Nanobody substitutions against an Hsp90 activator homologue

The target is the Activator of Hsp90 ATPase homologue 1/2-like C-terminal domain-containing protein from Bacilli.

Target sequence: MSSSIWINAEAEKVWQAMTEGPSLSQWYAPGSTWDIPKLAAGEKMTFTLMPNVHNQLSEPLPMQLTIQQVKKHEIFSFYLEVPETVIAMTLAEQHNGTTVSFNMQGYDASLANLKALLEDKDIPYPS

Starting nanobody, numbered sequentially along the chain: QVQLQESGGGLVQPGGSLRLSCAASGFTFSSYMMSWVRQAPGEGREWVSSITQRGLQTYYADSVKGRFTIARDNVKNTLYLLMDSLKSDDTAVYYCARLEGYGISTASWGQGTQVTVSS

The predicted pose of the binder on its target:
């Protein structure tokens, strides 16, 4: 099952939602924070995963990520520990909108939240 | 297909030790964060511990810190939980779990192994 969704939004708005910490915190795993001091290849950022109904956590898990690629309107990728664990998000302009794809399965809920956010609707998976 | 099989549970006295194992197959084990989650009778599932894909970072619930150690062997595709100084409150079914998205959700669960701590 692929992790991909078409969004009725321009690529620039989708890109901003994918690369700005406060926006990421609304859709990727709502409530979990992203601290991105510098959006550039090789830089570090911190994803702090908060407890939610899907992960059974009892406390936050801060994870330091390394940015692998940043190509505006094309790809934002990063990894935990080693490059083999990369998560990559890619954009493609299609049908006057933007398709966002992850390189791995398991992001359908996050992508549905992103689509709702950018289409000014309530997010379907708030936690 | 993803398969997670826990083993190593049993009956132990308070203060005892156990090592749980979780054999993984059907996916690239080293590409995923993993967790141990437990469920006591009549209770919800409780997170115990998580480990990053290559094991460089480990995380523990306050209730088990200093007593439990999570580890993984990416050559043998096996997740471990070393439990020391067991208490009656540790009695539960222990599940191995594969995490998605650096832990945003749990995609796969094992069938569990029973740990019973009784005097």
């Amino acid at each position: 099952m692929s992790s991909s969704i078409w969004i009725n939004a321009e690529a620039e708005k989708v890109w901003q939602a994918m690369t700005e910490g406060p926006s990421l915190s609304q859709w990727y795993a709502p409530g979990s924070t992203w601290d991105i001091p510098k959006l550039a290849a090789g830089e570090k950022m911190t994803f702090t995963l908060m407890p939610n109904v899907h992960n059974q956590l009892s406390e936050p898990l801060p994870m330091q990520l390394t940015i692998q690629q940043v190509k505006k309107h094309e790809i934002f990728s990063f990894y935990l520990e080693v490059p083999e664990t990369v998560i990559a998000m890619t954009l493609a302009e299609q049908h006057n909108g933007t398709t966002v794809s992850f390189n791995m399965q398991g992001y359908d809920a996050s992508l549905a939240n992103l689509k709702a956010l950018l289409e000014d609707k309530d997010i379907p998976y708030p936690s | 297909q993803v398969q997670l099989q826990e083993s190593g549970g049993g009956l132990v006295q308070p203060g005892g030790s156990l090592r749980l194992s979780c054999a993984a197959s059907g996916f690239t084990f080293s590409s995923y964060m993993m967790s141990w989650v437990r469920q006591a009778p009549g209770e919800g599932r409780e997170w115990v511990s998580s480990i990053t894909q290559r094991g460089l970072q480990t995380y523990y619930a306050d209730s088990v810190k200093g007593r439990f150690t999570i580890a993984r062997d990416n050559v043998k595709n096996t997740l471990y939980l070393l439990m020391d100084s067991l208490k009656s409150d540790d009695t539960a079914v222990y599940y191995c779990a594969r995490l998605e998205g650096y832990g945003i959700s749990t995609a796969s669960w094992g069938q569990g192994t029973q740990v019973t701590v009784s005097s």

The structures and binding effects described here, however plausible, are computed predictions and have not been measured.

1. What does T52Q+R54H do in the nanobody's CDR2? Predicted binding is far weaker, so the starting design remains the reference, the best design so far. There, binder T52 hydrogen-bonds to target E81 and rests against L80, while binder R54 lies against target V82. The mutant cannot be placed reliably, so its contacts offer no explanation.

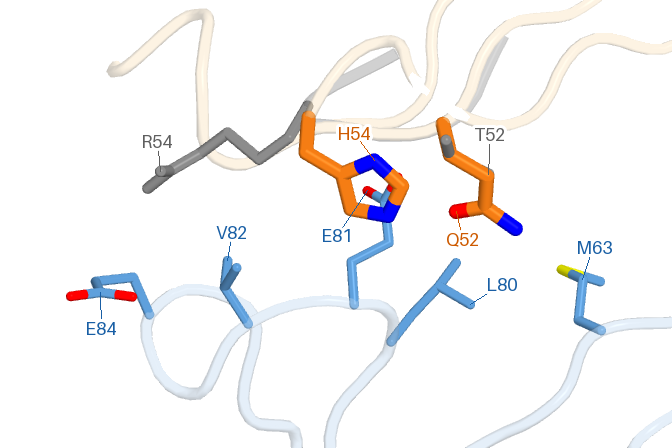
T52Q+R54H laid onto the reference pose, with old side chains gray, new ones orange, and target residues including L80, E81 and V82 blue. Throughout, dashed lines are the polar contacts of just the one model drawn; the discussion ignores those that don't recur across predictions.

2. How does Q53P fare? It is predicted to be beneficial and becomes the reference. Binder Q53 touches target T85 and makes a backbone hydrogen bond with E81; proline gives up that bond but reaches both T85 and L80. Its nonpolar ring plausibly suits the leucine and may also steady CDR2.

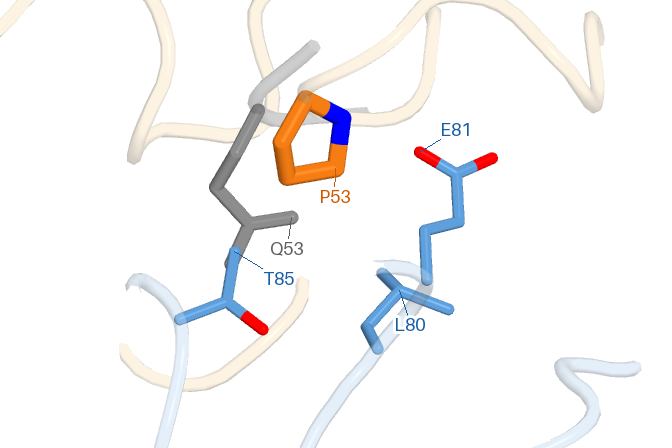
Q53P beside target L80, E81 and T85.

3. What follows from I104S+T106Q in CDR3? The mutant is inferior by the score and is set aside. Binder I104 lies against target Y28 and A29, whereas serine meets Y28 and F47. Position 106 only grazes the target with either residue. A small polar side chain may serve this aromatic patch poorly, though neither substitution is tested alone.

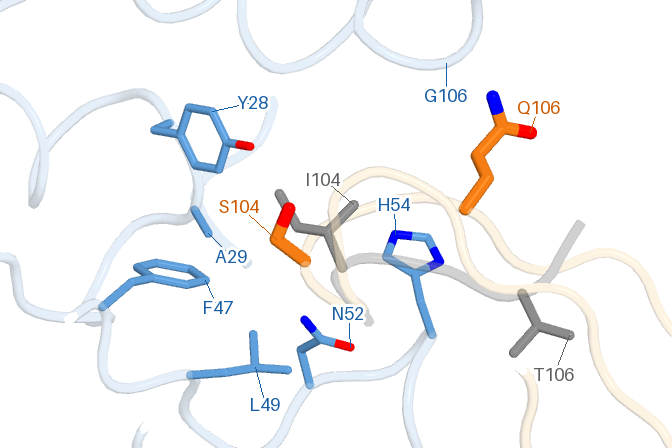
I104S+T106Q with target Y28, A29, F47 and H54.

4. What is the effect of T52R? It is predicted to be strongly deleterious, and the reference stands. No dependable pose emerges to replace the one in which threonine contacts target L80 and hydrogen-bonds to E81. Arginine might seem a natural partner for a glutamate, but it is probably too long for this spot.

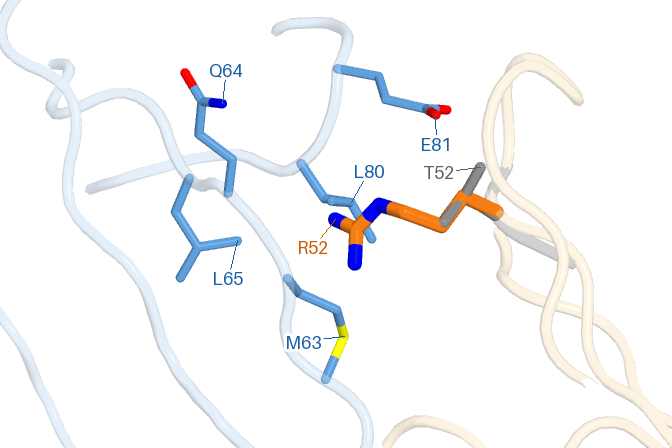
T52R laid onto the reference pose near target M63, L80 and E81.

5. How does R54K+G101I+Y102F+G103M compare? Predicted binding is weaker, and none of the four is kept. Binder Y102 sits among target M63, L65, F78, L80 and I87, hydrogen-bonding to the backbone of F78 and T85. Phenylalanine, lacking the hydroxyl, loses those bonds and moves toward target Y28, F47 and Y107. Binder K54 keeps arginine's contacts, I101 reaches target L49 and M63, and M103 meets target G106 and Y107. The added bulk may rearrange CDR3, but the causes cannot be separated.

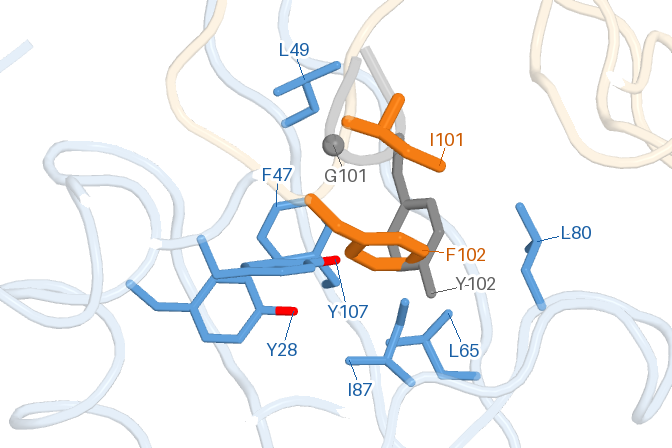
Y102F and G101I near target Y28, F47, L49 and I87, with the old binder laid onto the new pose.

6. What happens with P53Q+S105Y? The pair is predicted to be deleterious and is dropped. Binder Y105 reaches target H54, where serine has no lasting contact. Glutamine at 53 regains its backbone bond with target E81 but leaves L80. Mutant 2 suggests that removing the proline accounts for at least part of the cost.

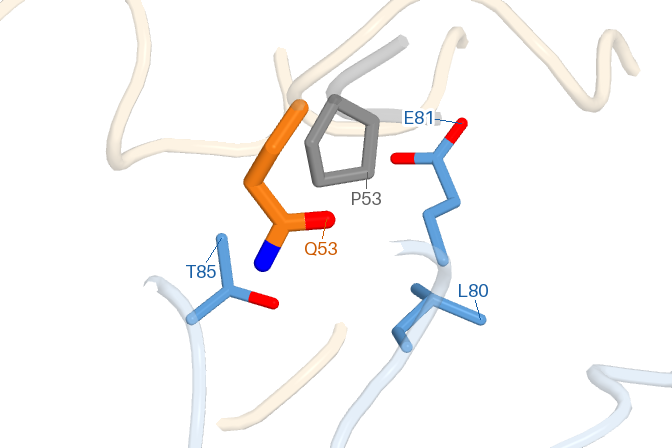
P53Q with target L80, E81 and T85.

7. And P53Q+S105P? This mutant is far inferior by the score, leaving the reference unchanged. Binder Q53 makes the same trade as before, and P105 also touches target H54. Since mutants 6 and 7 differ only at 105, proline appears less suitable there than tyrosine, perhaps because it constrains the CDR3 backbone.

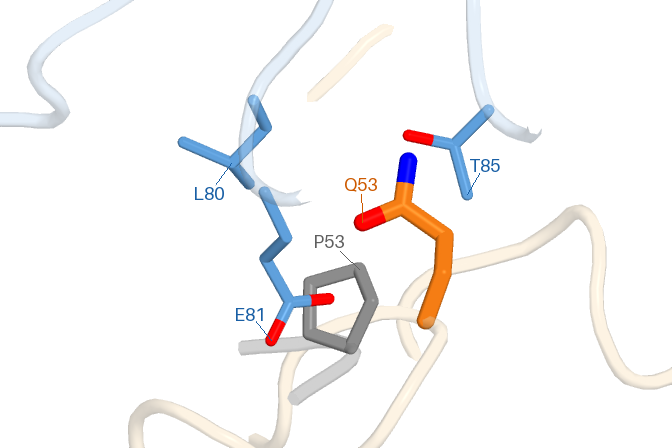
P53Q in this mutant, next to target L80, E81 and T85.

8. What comes of Y102G+S105K? Predicted binding is stronger, and both substitutions enter the reference. The binder's tyrosine vacates its hydrophobic pocket, and G102 instead makes a backbone hydrogen bond with target Y107. Binder K105 lies against target H54 and G106, engaging a previously idle position. These gains may offset the empty pocket, but the pair does not show that removing tyrosine helps in itself.

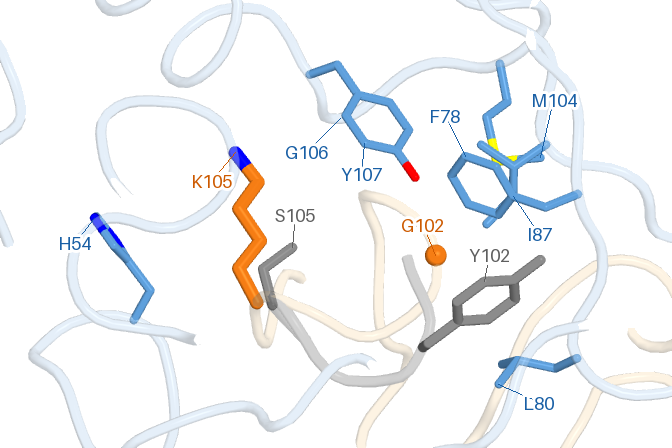
Y102G+S105K among target H54, F78, L80, G106 and Y107.

9. What does T52Q do alone? It is predicted to be highly deleterious, so threonine stays. Glutamine still touches target L80 and E81, but the hydrogen bond to E81 disappears. Threonine's short side chain seems to hold its hydroxyl at a distance that a longer polar group cannot match, which could also help explain mutant 1.

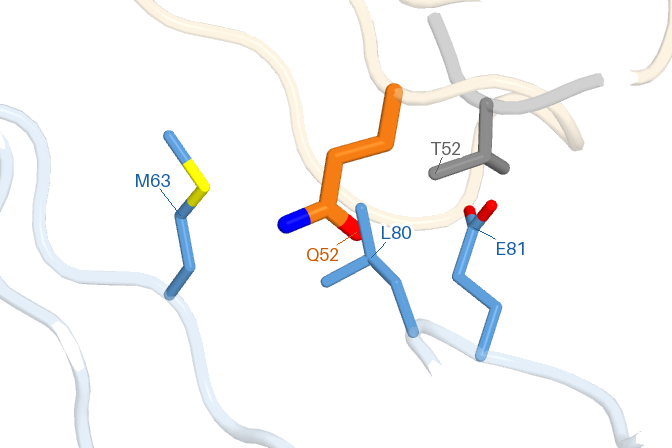
T52Q beside target M63, L80 and E81.

10. Where does I104L+K105T rank? It is far inferior by the score and is not kept. Binder I104 contacts target Y28, F47 and L49 in this reference, while leucine reaches only A29. Threonine at 105 merely brushes target H54, giving up lysine's packing there and on G106. Both positions lose contact, suggesting that shape and reach matter, though either could dominate.

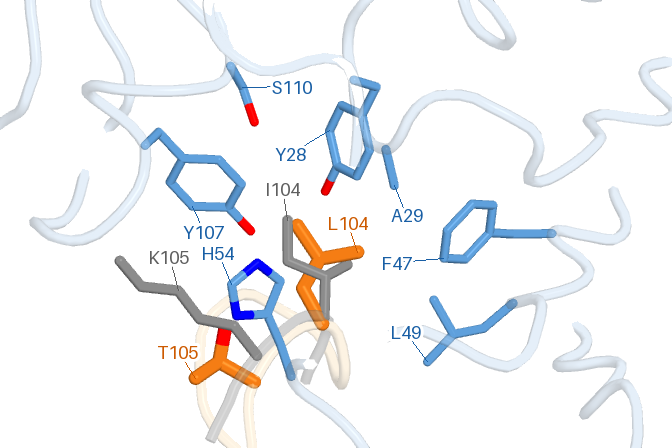
I104L+K105T with target Y28, A29, F47, L49 and H54.

11. How does the design respond to G101H? Predicted binding is much weaker, and glycine is retained. Histidine preserves the backbone bond with target Y107 and adds contact with M104. However, binder G102 loses its own bond to target Y107, and binder G55 loses one to target E81. Making room for a side chain at 101 may disturb how the loops sit.

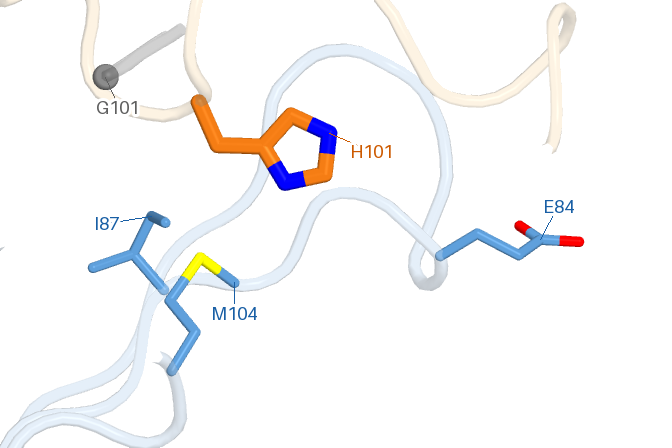
G101H near target E84, I87 and M104, with the old binder laid onto the new pose.

12. What about G55N+E100H+G101W+T106K? The combination is predicted to be strongly deleterious and is discarded. Binder W101 enters the pocket lined by target L65, F78, L80 and I87, but the pose shifts. Binder N55 keeps the backbone bond with target E81, whereas H100 loses glutamate's bond to target Q105, and K106 loses threonine's bonds to target H54 and Q56. Framework W47 also parts from target Q56. Filling the pocket from 101 may pull the rest of the interface out of register.

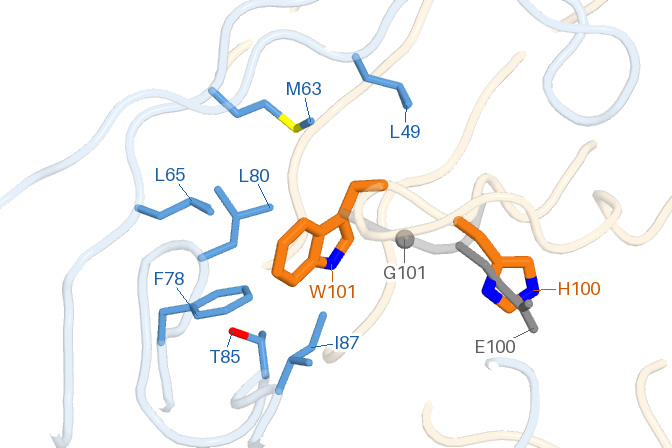
G101W and E100H near target L49, F78, L80 and I87, with the old binder laid onto the new pose.

13. What results from M33I+E100H+G102Y+T106I? The mutant is superior by the score, and all four substitutions carry forward. Binder Y102 gives up glycine's bond with target Y107 and refills the pocket, hydrogen-bonding to the backbone of F78, L80 and T85. Where binder E100 bonds only to target Q105, histidine lies against M104, G106 and Y107 and bonds to the backbone of Q105 and G106. Binder I33 firms up methionine's glancing contact with target M63 and L80. Binder I106 keeps the backbone pairing with target H54 and trades a bond to Q56 for packing against N55 and Q56. Having both Y102 and K105 may help the binder, but no single substitution can take the credit.

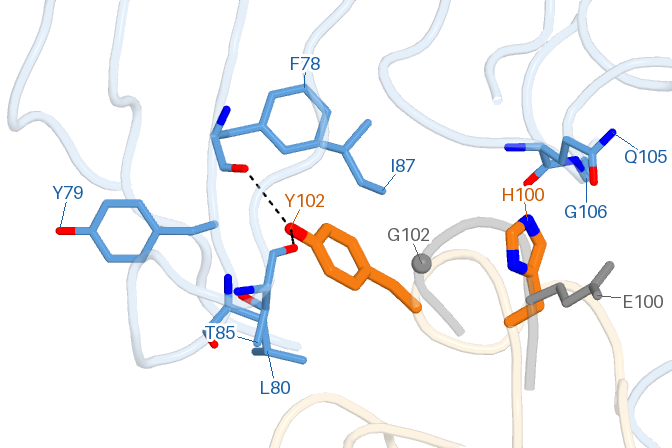
G102Y and E100H with target F78, L80, T85, Q105 and G106.

14. How does T52I+G103A perform? Predicted binding is far weaker, so the reference holds. Isoleucine is branched like threonine and touches target L80 and E81, but has no hydroxyl to bond with the glutamate. Binder A103 loses glycine's backbone bond with target N55 and only skims L49 and N55. Either missing bond could contribute.

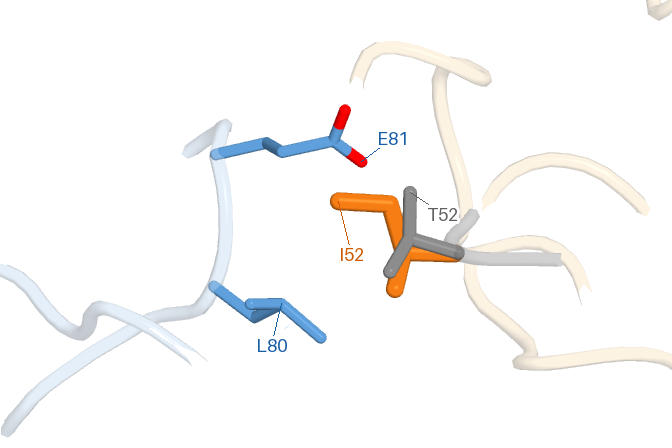
T52I beside target L80 and E81.

15. What does S31N+G103T bring? The pair is predicted to be very deleterious and is not adopted. Binder N31 contacts target E84 more fully than serine does, but the salt bridge from binder R54 to E84 is lost. Binder T103 meets target Y28 and forfeits the backbone bond with N55. Together with mutant 14, this hints that 103 needs glycine's small size or flexibility, although neither mutant isolates it.

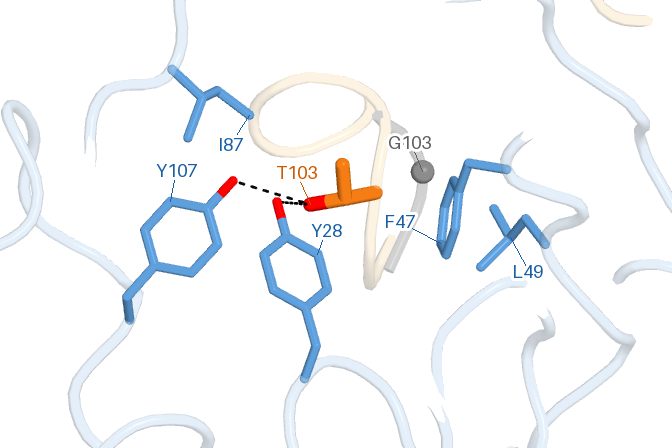
G103T among target Y28, F47, L49 and Y107.

16. What is the outcome of Y59L? It is predicted to be about neutral, and the reference keeps tyrosine. Leucine maintains contact with target L61 and adds E59, but cannot make tyrosine's hydrogen bond to the backbone of P62. Binder Q57 takes up a bond to that backbone, which may compensate.

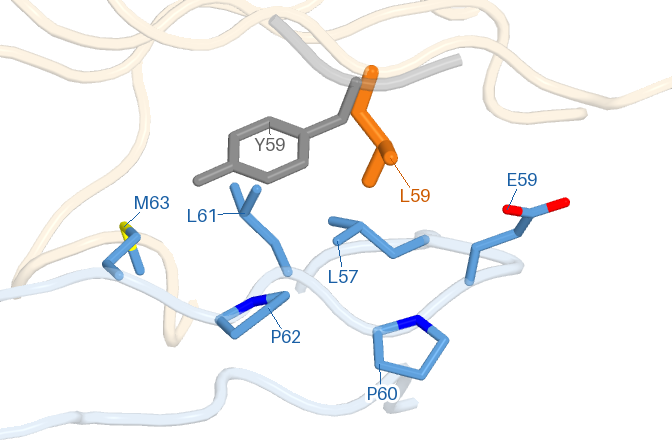
Y59L alongside target E59, L61 and P62.

17. How does S50Y+P53N turn out? By the score it is far inferior, and it is not kept. Binder Y50 rests against target L57 and L61, which serine hardly reaches, but binder W47 loses its contact with L61. Asparagine at 53 retains target T85 and loses L80. Crowding by the tyrosine and loss of the proline are both plausible causes.

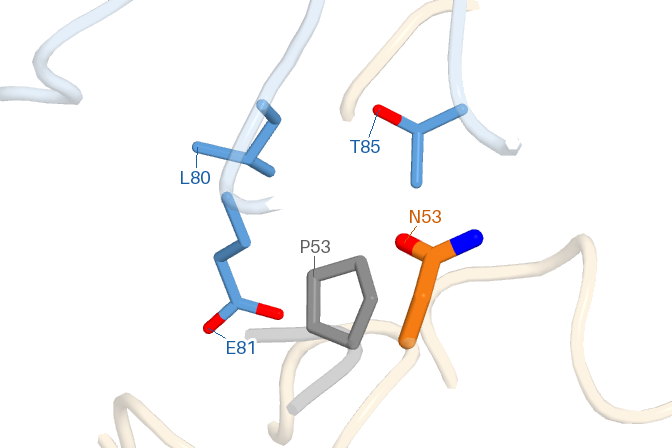
P53N near target L80, E81 and T85.

The best design overall is mutant 13, with far stronger predicted binding than the start and a confidently modelled interface. It differs from the start by M33I+Q53P+E100H+S105K+T106I.

Final sequence: QVQLQESGGGLVQPGGSLRLSCAASGFTFSSYIMSWVRQAPGEGREWVSSITPRGLQTYYADSVKGRFTIARDNVKNTLYLLMDSLKSDDTAVYYCARLHGYGIKIASWGQGTQVTVSS

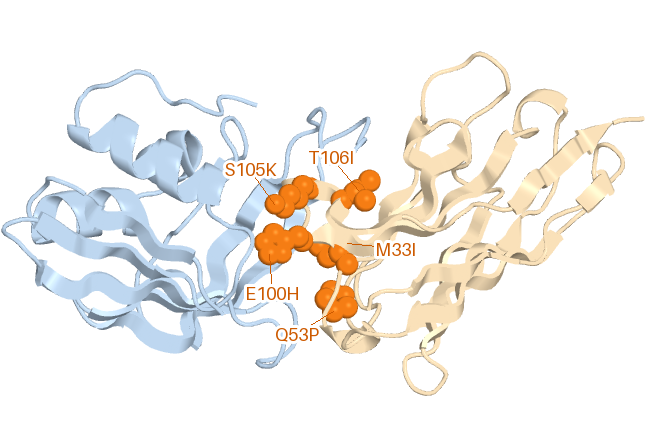
The final complex, with the target pale blue, the binder pale orange, and side chains that differ from the start as orange spheres.

What does this target want from a binder? Around target L80 and E81, the predictions favor a short hydrogen-bonding threonine at binder position 52 and a compact, nonpolar proline at 53, both supported by single substitutions. Binder I33 adds hydrophobic contact nearby, while R54 and L56 make backbone bonds with target E81 and the arginine pairs with target E84. Binder W47 and Y59 cover target L61, with leucine an acceptable alternative at 59.

In CDR3, the favored arrangement has tyrosine at 102, combining a ring for the hydrophobic pocket with hydrogen bonds to the target backbone, although mutant 8 shows that a design can rank well without it. Around it sit histidine at 100, isoleucine at 104 against target Y28, a long lysine at 105, and a backbone at 106 that pairs with target H54. These preferences come from combined substitutions and are less certain individually.

The predictions argue against lengthening position 52 or removing its hydroxyl, replacing P53, and adding bulk at G101 or, less certainly, G103. Larger side chains often gain local contacts here, but the models seldom favor them when existing hydrogen bonds are lost in exchange.